The target is a bacterial anaerobic ribonucleoside-triphosphate reductase activating protein, or a domain of it: MTAPETVVRYYNFDIVFAEIPGETTLAINIANCPNRCPGCHSPHLQADAGHVLDAAELRALLERYGRSVTCVCFMGGDAAPHRIARLAEVVRQELPVLHVGWYSGRQELPEGFAPQVFDYIKLGGWVESLGPLTSPTTNQRLYRIGPAGAMEDITEQFRHKP

The starting design is a 76-residue minibinder: NLLAILQVLAQYADKASFDDRGNLIFTYENEDGEELTVTIDRAELRRLSADERRMSENLRRFVEREYAKQRRRRRR

Computed backbone of the complex, before any changes:
């Protein structure tokens, strides 16, 4: 039996143009809001922790902004990767025309993770000396996810004009 | 169509956001390294969206006018 994942929260969102080449992306910035331990100051932290990102909240964002973008990308959420995947399923169900991405700081996907719900996954955490995805020394990789979960490294697209 | 506006805006900015009134906000850096913050209110968004054939040119002109206004204000 696996431990339950943390509740996913987000603090804001942006429209971004470069994070996934060729896409106009609704980037949902995932907060590191802890699930409350018993006896903690939950009301204070919940007031400061951003917004719960459940299916209903995600549908509301898609209703307002989903027709204005080509892609939705979850920025973070490494504490709850299977919840992120379930949210990605909601995007595909509500607006199948949208591509779906995930920016993760993990080096590898969790064991048994099925990436097919995403069109894009970025792996690799931020290391200042190695630089961002646009740097030739970066440790980060952007993958396009194909049929059956095949992962194609497309990181070089940050170094070429499309 | 707002997607079309955003795709043109990508030529000027790395990102955009919406304020709580639905105005579109972005920041770009001119050739002198000055940051310009532009707000496009809902009425202007509707006007830009309504003229799809000239949307790119109209958005460019809007941004140029906003930049010129900020330069004049700083010189006075």

The site combines a target strand, Phe13 to Val16, with neighbouring Phe17, Thr24 and residues between Tyr65 and Thr70. The binder's first strand forms backbone hydrogen bonds along the target strand, while its first helix lies across target Phe17, Thr24 and Ser68. All structures and binding effects here are predicted, not measured. Each mutant is made from, and compared with, the template, meaning the best design so far.

What happens with valine in place of binder Leu9 and glycine in place of Ala10?

Both original residues sit in the first helix, against target Phe17. Predicted affinity rises, and this mutant becomes the template. Val9 still meets the ring, Gly10 only grazes it, and binder Lys15 gains contact with target Asp14. Smaller residues may give the ring more room, though neither mutation can be credited alone.

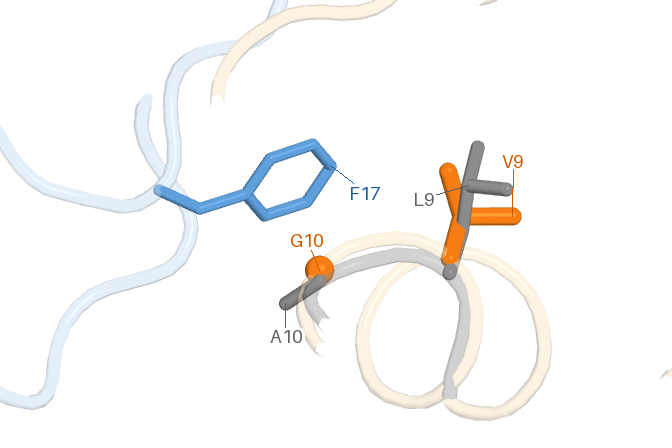
Valine in place of Leu9 and glycine in place of Ala10 near target Phe17, with old side chains gray, new ones orange and target residues blue. Each close-up shows one of several predicted models, with close polar atoms joined by dashes; the text follows the consensus of the predictions, so the two can differ.

What about methionine in place of binder Leu2 and isoleucine in place of Ala4?

In the first helix, Leu2 rests on target Ser68, while Ala4 has no lasting target contact. Predicted affinity holds about level, and the template stays. Met2 keeps the same partner and Ile4 finds none.

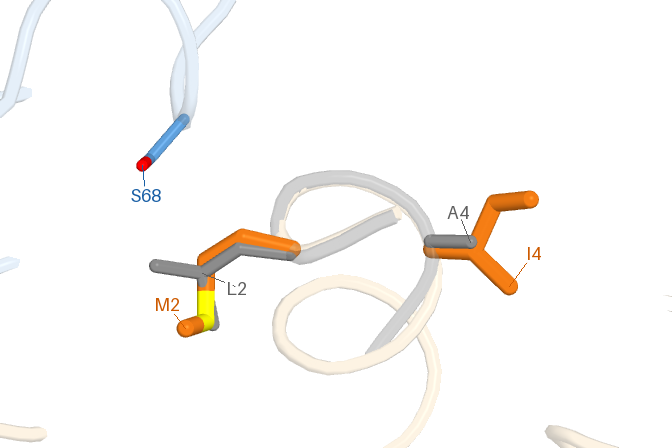
Methionine in place of Leu2 and isoleucine in place of Ala4, with target Ser68.

How does the binder fare with leucine in place of Glu52 and alanine in place of Ser56?

Neither Glu52, in a loop, nor Ser56, in the third helix, steadily touches the target. Predicted affinity falls, so the pair is dropped. The new residues make no steady contact either, leaving the loss unexplained.

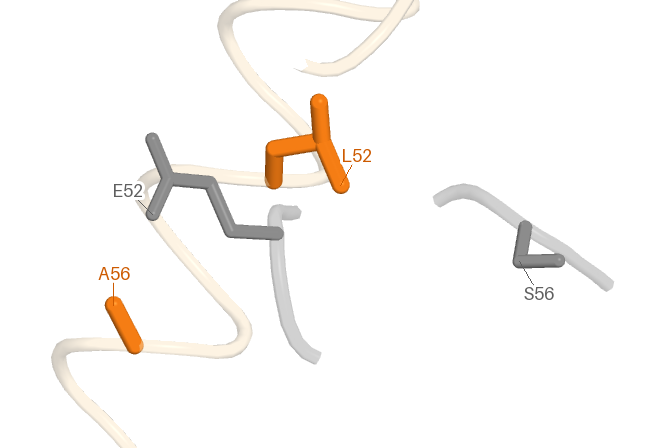
Leucine in place of Glu52 and alanine in place of Ser56, with no target residue nearby.

What follows from arginine in place of binder Lys15 and alanine in place of Ser17?

On the first strand, Lys15 lies against target Asp14, which Ser17 just brushes. Predicted affinity is essentially unchanged, and the template stands. Arg15 forms salt bridges with target Asp14 and Glu19 and touches Val16. The cost of stripping water from these charges may offset their attraction.

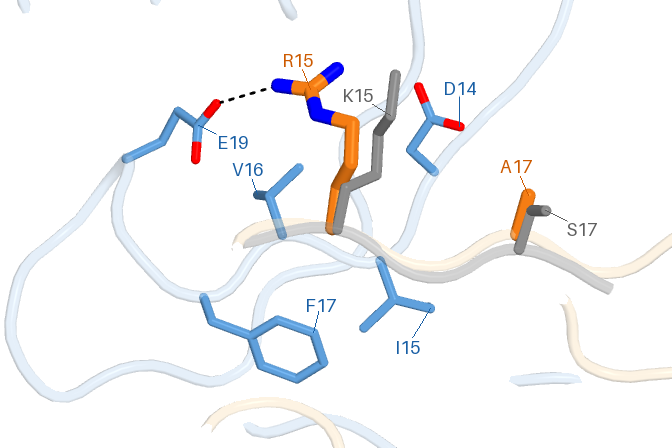
Arginine in place of Lys15 and alanine in place of Ser17, with target Asp14, Val16 and Glu19.

And methionine in place of binder Val9, with valine in place of Ala16?

Both old residues touch target Phe17, and Ala16, on the first strand, shares a backbone hydrogen bond with target Ile15. Predicted affinity stays about the same, so neither is kept. Val16 adds side-chain contact with Ile15 and binder Phe18 reaches target Phe13, but binder Met9 and Leu6 lose the Phe17 ring. Gains and losses may cancel.

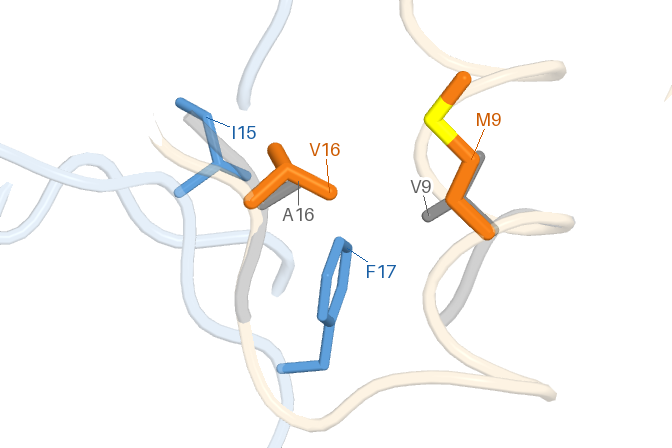
Methionine in place of Val9 and valine in place of Ala16, with target Ile15 and Phe17.

What comes of methionine in place of binder Leu2 and arginine in place of Ser17?

Leu2 contacts target Ser68, and Ser17 hardly reaches target Asp14. Predicted affinity rises, and both mutations enter the template. Met2 stays on Ser68, while Arg17 forms a salt bridge with Asp14. That charge pair is the likelier cause, since Met2 brings no gain in its earlier pairing, but Arg17 is not tested alone.

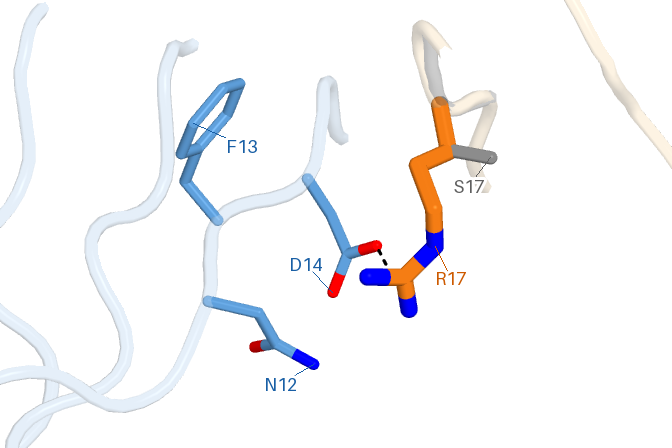
Arginine in place of Ser17, with target Asn12, Phe13 and Asp14.

What is the effect of glutamine in place of binder Lys15 and glutamate in place of Ala16?

Lys15 lies across target Asp14 and Val16, while Ala16 bonds to target Ile15 and touches Phe17. Predicted affinity falls sharply, and the mutant is discarded. No reliable binding arrangement emerges. A negative charge beside the hydrophobic Ile15 and Phe17 is a plausible cause, though losing lysine may contribute.

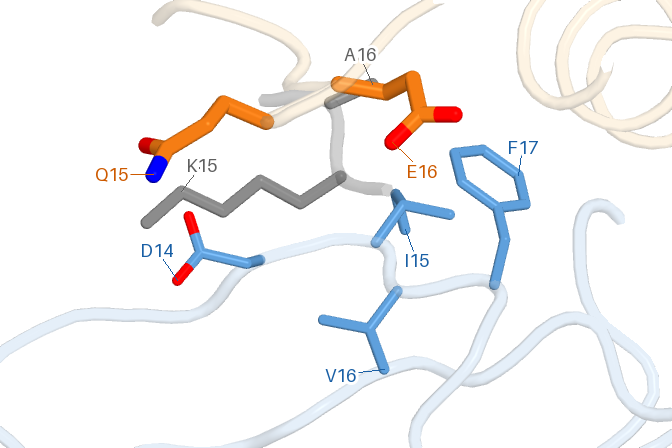
Glutamine in place of Lys15 and glutamate in place of Ala16, laid onto the template's pose beside target Asp14 to Phe17.

How about glutamate in place of binder Thr37?

This third-strand threonine has no regular partner on the target. Predicted affinity hardly moves, and the template is retained. Glu37 also stays out of the interface, which probably explains the tolerance.

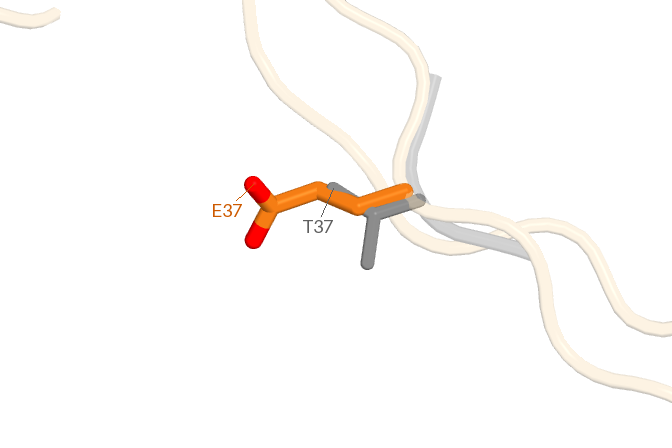
Glutamate in place of Thr37, with no target residue nearby.

What happens with arginine in place of binder Met2 and proline in place of Arg17?

Met2 rests on target Ser68, and Arg17 pairs with target Asp14. A large fall in predicted affinity rules the mutant out. Its position on the target becomes uncertain. Proline removes the salt bridge and, lacking a backbone amide hydrogen, may distort the strand; the new charge on the helix could also hurt.

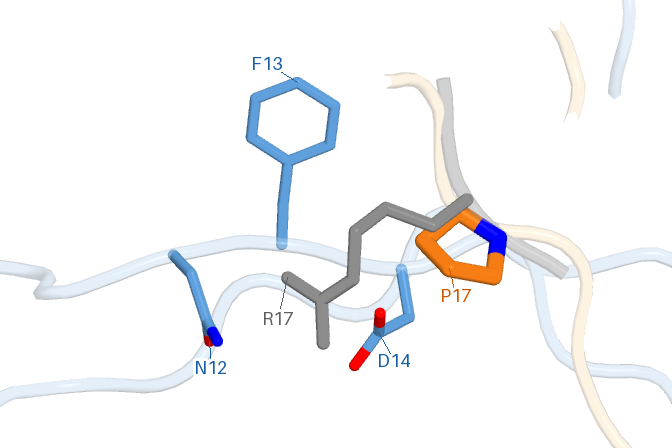
Proline in place of Arg17, with target Asn12, Phe13 and Asp14.

What does valine in place of binder Phe18 do?

This first-strand ring spans target Ile15 and Tyr65. Predicted affinity falls, so phenylalanine stays. Val18 touches Tyr65 and hydrogen-bonds to it through the binder backbone, but loses Ile15. Valine appears too short to cover both.

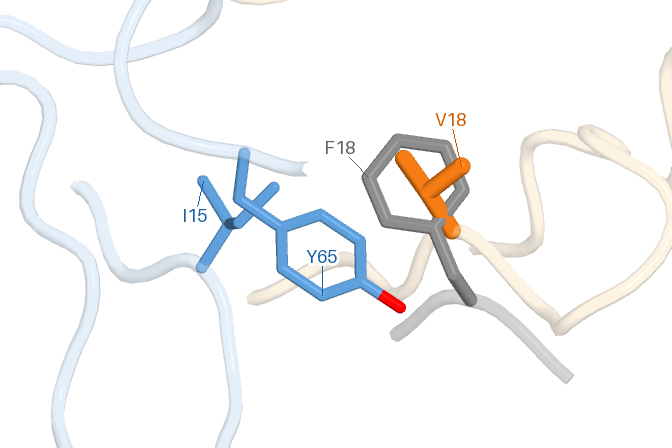
Valine in place of Phe18, with target Ile15 and Tyr65.

What results from glutamine in place of binder Leu6 and methionine in place of Lys15?

Leu6, in the first helix, nestles among target Ile15, Phe17, Thr24 and Ser68, while Lys15 meets target Asp14 and Val16. Predicted affinity falls steeply, and neither mutation is kept. The binder cannot be placed with confidence. A polar amide probably suits the leucine's niche poorly, although Met15 may share responsibility.

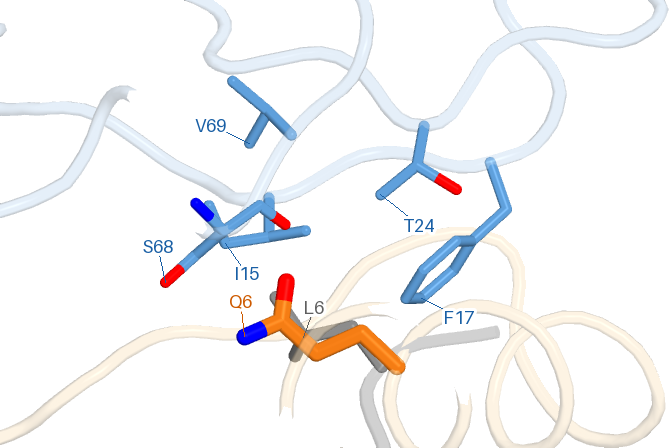
Glutamine in place of Leu6, with target Ile15, Phe17, Thr24 and Ser68.

And arginine in place of binder Leu6, on its own?

The leucine occupies that same niche beside target Ile15 and Phe17. Predicted affinity falls far below that of the template, which stays. No dependable pose is found. Here the loss belongs to one mutation, probably because it forces a long, charged side chain into a largely nonpolar space.

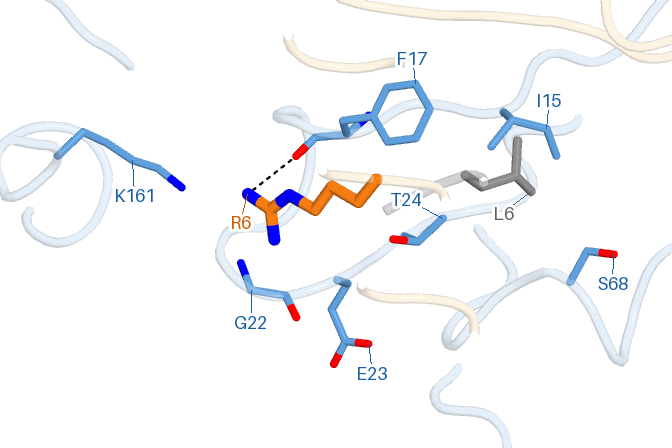
Arginine in place of Leu6, with target residues including Ile15, Phe17, Thr24 and Ser68.

How does the binder respond to valine in place of Gly10 and aspartate in place of Lys15?

Gly10 skims target Phe17, and Lys15 covers target Asp14 and Val16. Predicted affinity falls a long way, and the pair is set aside. Val10 now presses on Phe17, binder Ala16 loses that ring, and Asp15 retains only Val16. Crowding at the ring, repulsion from target Asp14, or both could be responsible.

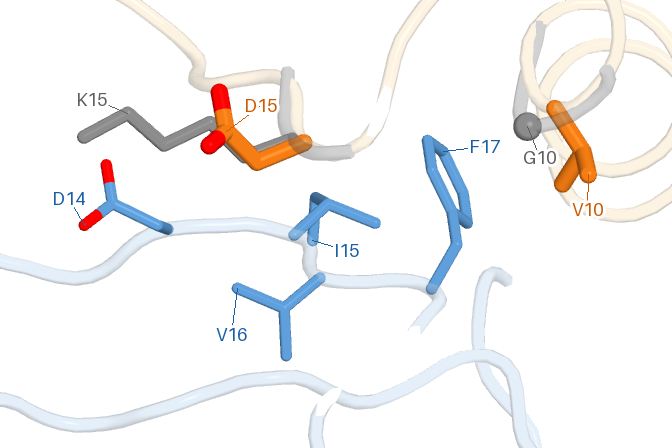
Valine in place of Gly10 and aspartate in place of Lys15, with target Asp14 to Phe17.

What about alanine in place of binder Gly10 and methionine in place of Ala16?

Gly10 lightly touches target Phe17, while Ala16 sits against it and bonds to target Ile15. Predicted affinity falls heavily, leaving the template unchanged. Both new residues contact Phe17, and Met16 also lies on Ile15, but binder Val9 loses Phe17 and binder Leu3 loses target Val69. The added bulk may shift the helix.

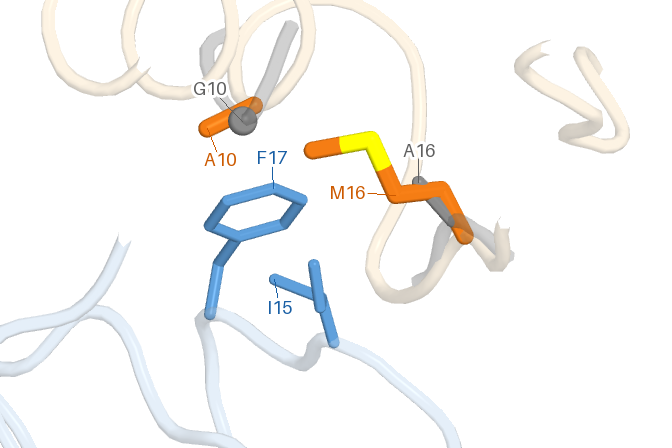
Alanine in place of Gly10 and methionine in place of Ala16, with target Ile15 and Phe17.

What follows from phenylalanine in place of binder Lys15 and leucine in place of Ala16?

Together, the old residues contact target Asp14 through Phe17. Predicted affinity falls, and the mutant is dropped. Their contacts persist, Leu16 adds packing against target Ile15, and binder Gln7 hydrogen-bonds to target Thr24. However, target Phe17 loses binder Leu6, Val9 and its backbone bond to binder Asp14. The larger side chains seem to displace their neighbours.

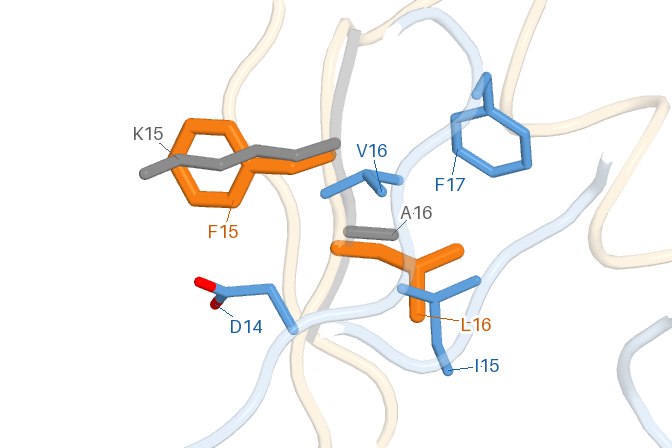
Phenylalanine in place of Lys15 and leucine in place of Ala16, with target Asp14 to Phe17.

What does glutamate in place of the binder's own Asp14 do?

This loop residue shares a backbone hydrogen bond with target Phe17. Predicted affinity remains much the same, and aspartate stays. Glu14 keeps the bond, as expected for a contact that does not use the side chain.

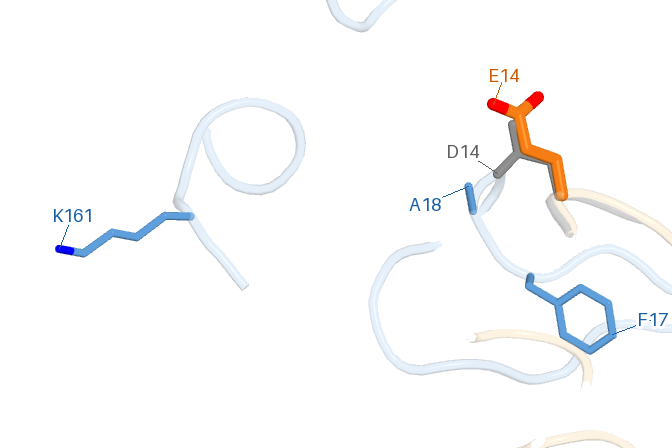
Glutamate in place of binder Asp14, with target Phe17, Ala18 and Lys161.

What comes of glutamate in place of binder Leu6 and lysine in place of Arg17?

Leu6 touches target Ile15, Phe17, Thr24 and Ser68, and Arg17 pairs with target Asp14. The fall in predicted affinity is large, and neither mutation survives. The modelled complex is too uncertain to assign contacts. Since lysine preserves the positive charge, burying glutamate is the more likely problem.

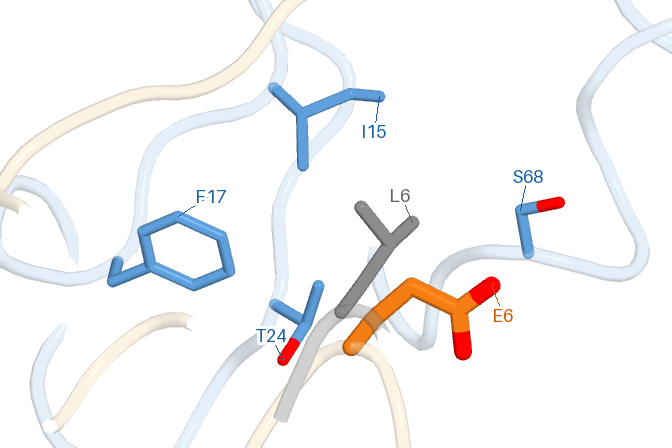
Glutamate in place of Leu6, with target Ile15, Phe17, Thr24 and Ser68.

How about serine in place of binder Ala16 and methionine in place of Phe18?

Ala16 bonds to target Ile15 and touches Phe17, while Phe18 lies on target Ile15 and Tyr65. Predicted affinity falls, so the template stands. Ser16 adds a hydrogen bond to the Ile15 backbone, but Met18 holds only Tyr65. As with valine at that position, lost coverage of Ile15 may be the cost, though serine could contribute.

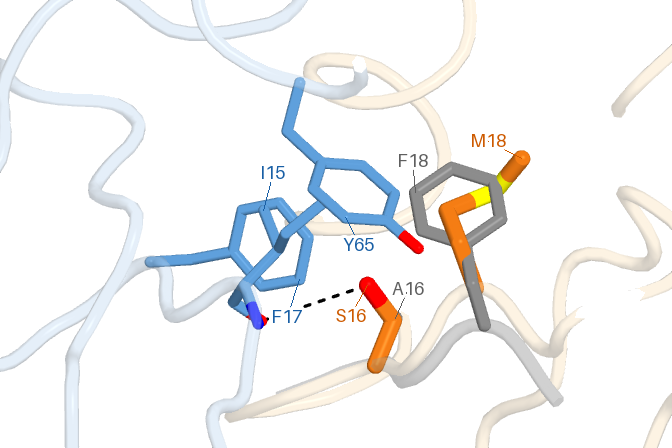
Serine in place of Ala16 and methionine in place of Phe18, with target Ile15, Phe17 and Tyr65.

What happens with phenylalanine in place of binder Ile5?

This first-helix isoleucine has no sustained target contact. Predicted affinity rises, and the mutant becomes the template. Phe5 makes no steady contact either, and binder Leu6 loses touch with target Phe17, so the contacts do not explain the gain.

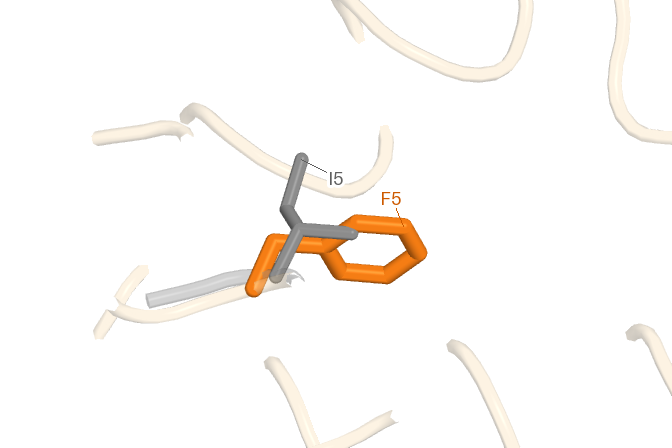
Phenylalanine in place of Ile5, with no target residue nearby.

The best design overall carries Met2, Phe5, Val9, Gly10 and Arg17, with a confidently modelled interface and predicted affinity far above the start: NMLAFLQVVGQYADKARFDDRGNLIFTYENEDGEELTVTIDRAELRRLSADERRMSENLRRFVEREYAKQRRRRRR

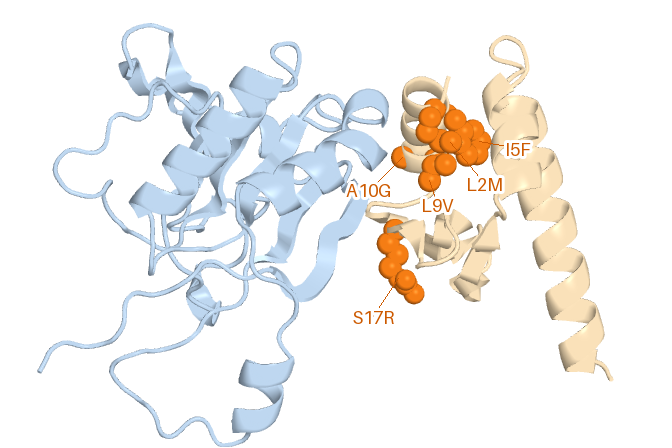
The final complex, with the target pale blue, the binder pale orange and side chains that differ from the start as orange spheres.

What does this target want from a binder?

The predictions favor backbone pairing from binder Asp14 and Ala16 to target Phe17 and Ile15, flanked by hydrophobic packing. Binder position 18 does best with phenylalanine, spanning target Ile15 and Tyr65. On the helix, Met2, Leu3 and Leu6 gather around target Ser68, with the unvaried Leu3 also reaching target Thr24, Val69 and Thr70. Around target Phe17, compact binder residues are favored: Val9, Gly10 and Ala16, with valine at 16 tolerated in one pairing. Positive residues at binder positions 15 and 17 suit target Asp14, although the Arg17 salt bridge is not a steady feature of the final model. Binder Phe5 helps for reasons that remain unclear.

The predictions argue against polar or charged residues at binder position 6 and against giving up the ring at 18. From paired mutations only, they also caution against acids at 15 or 16, long side chains at 16, added bulk at 10 and proline at 17.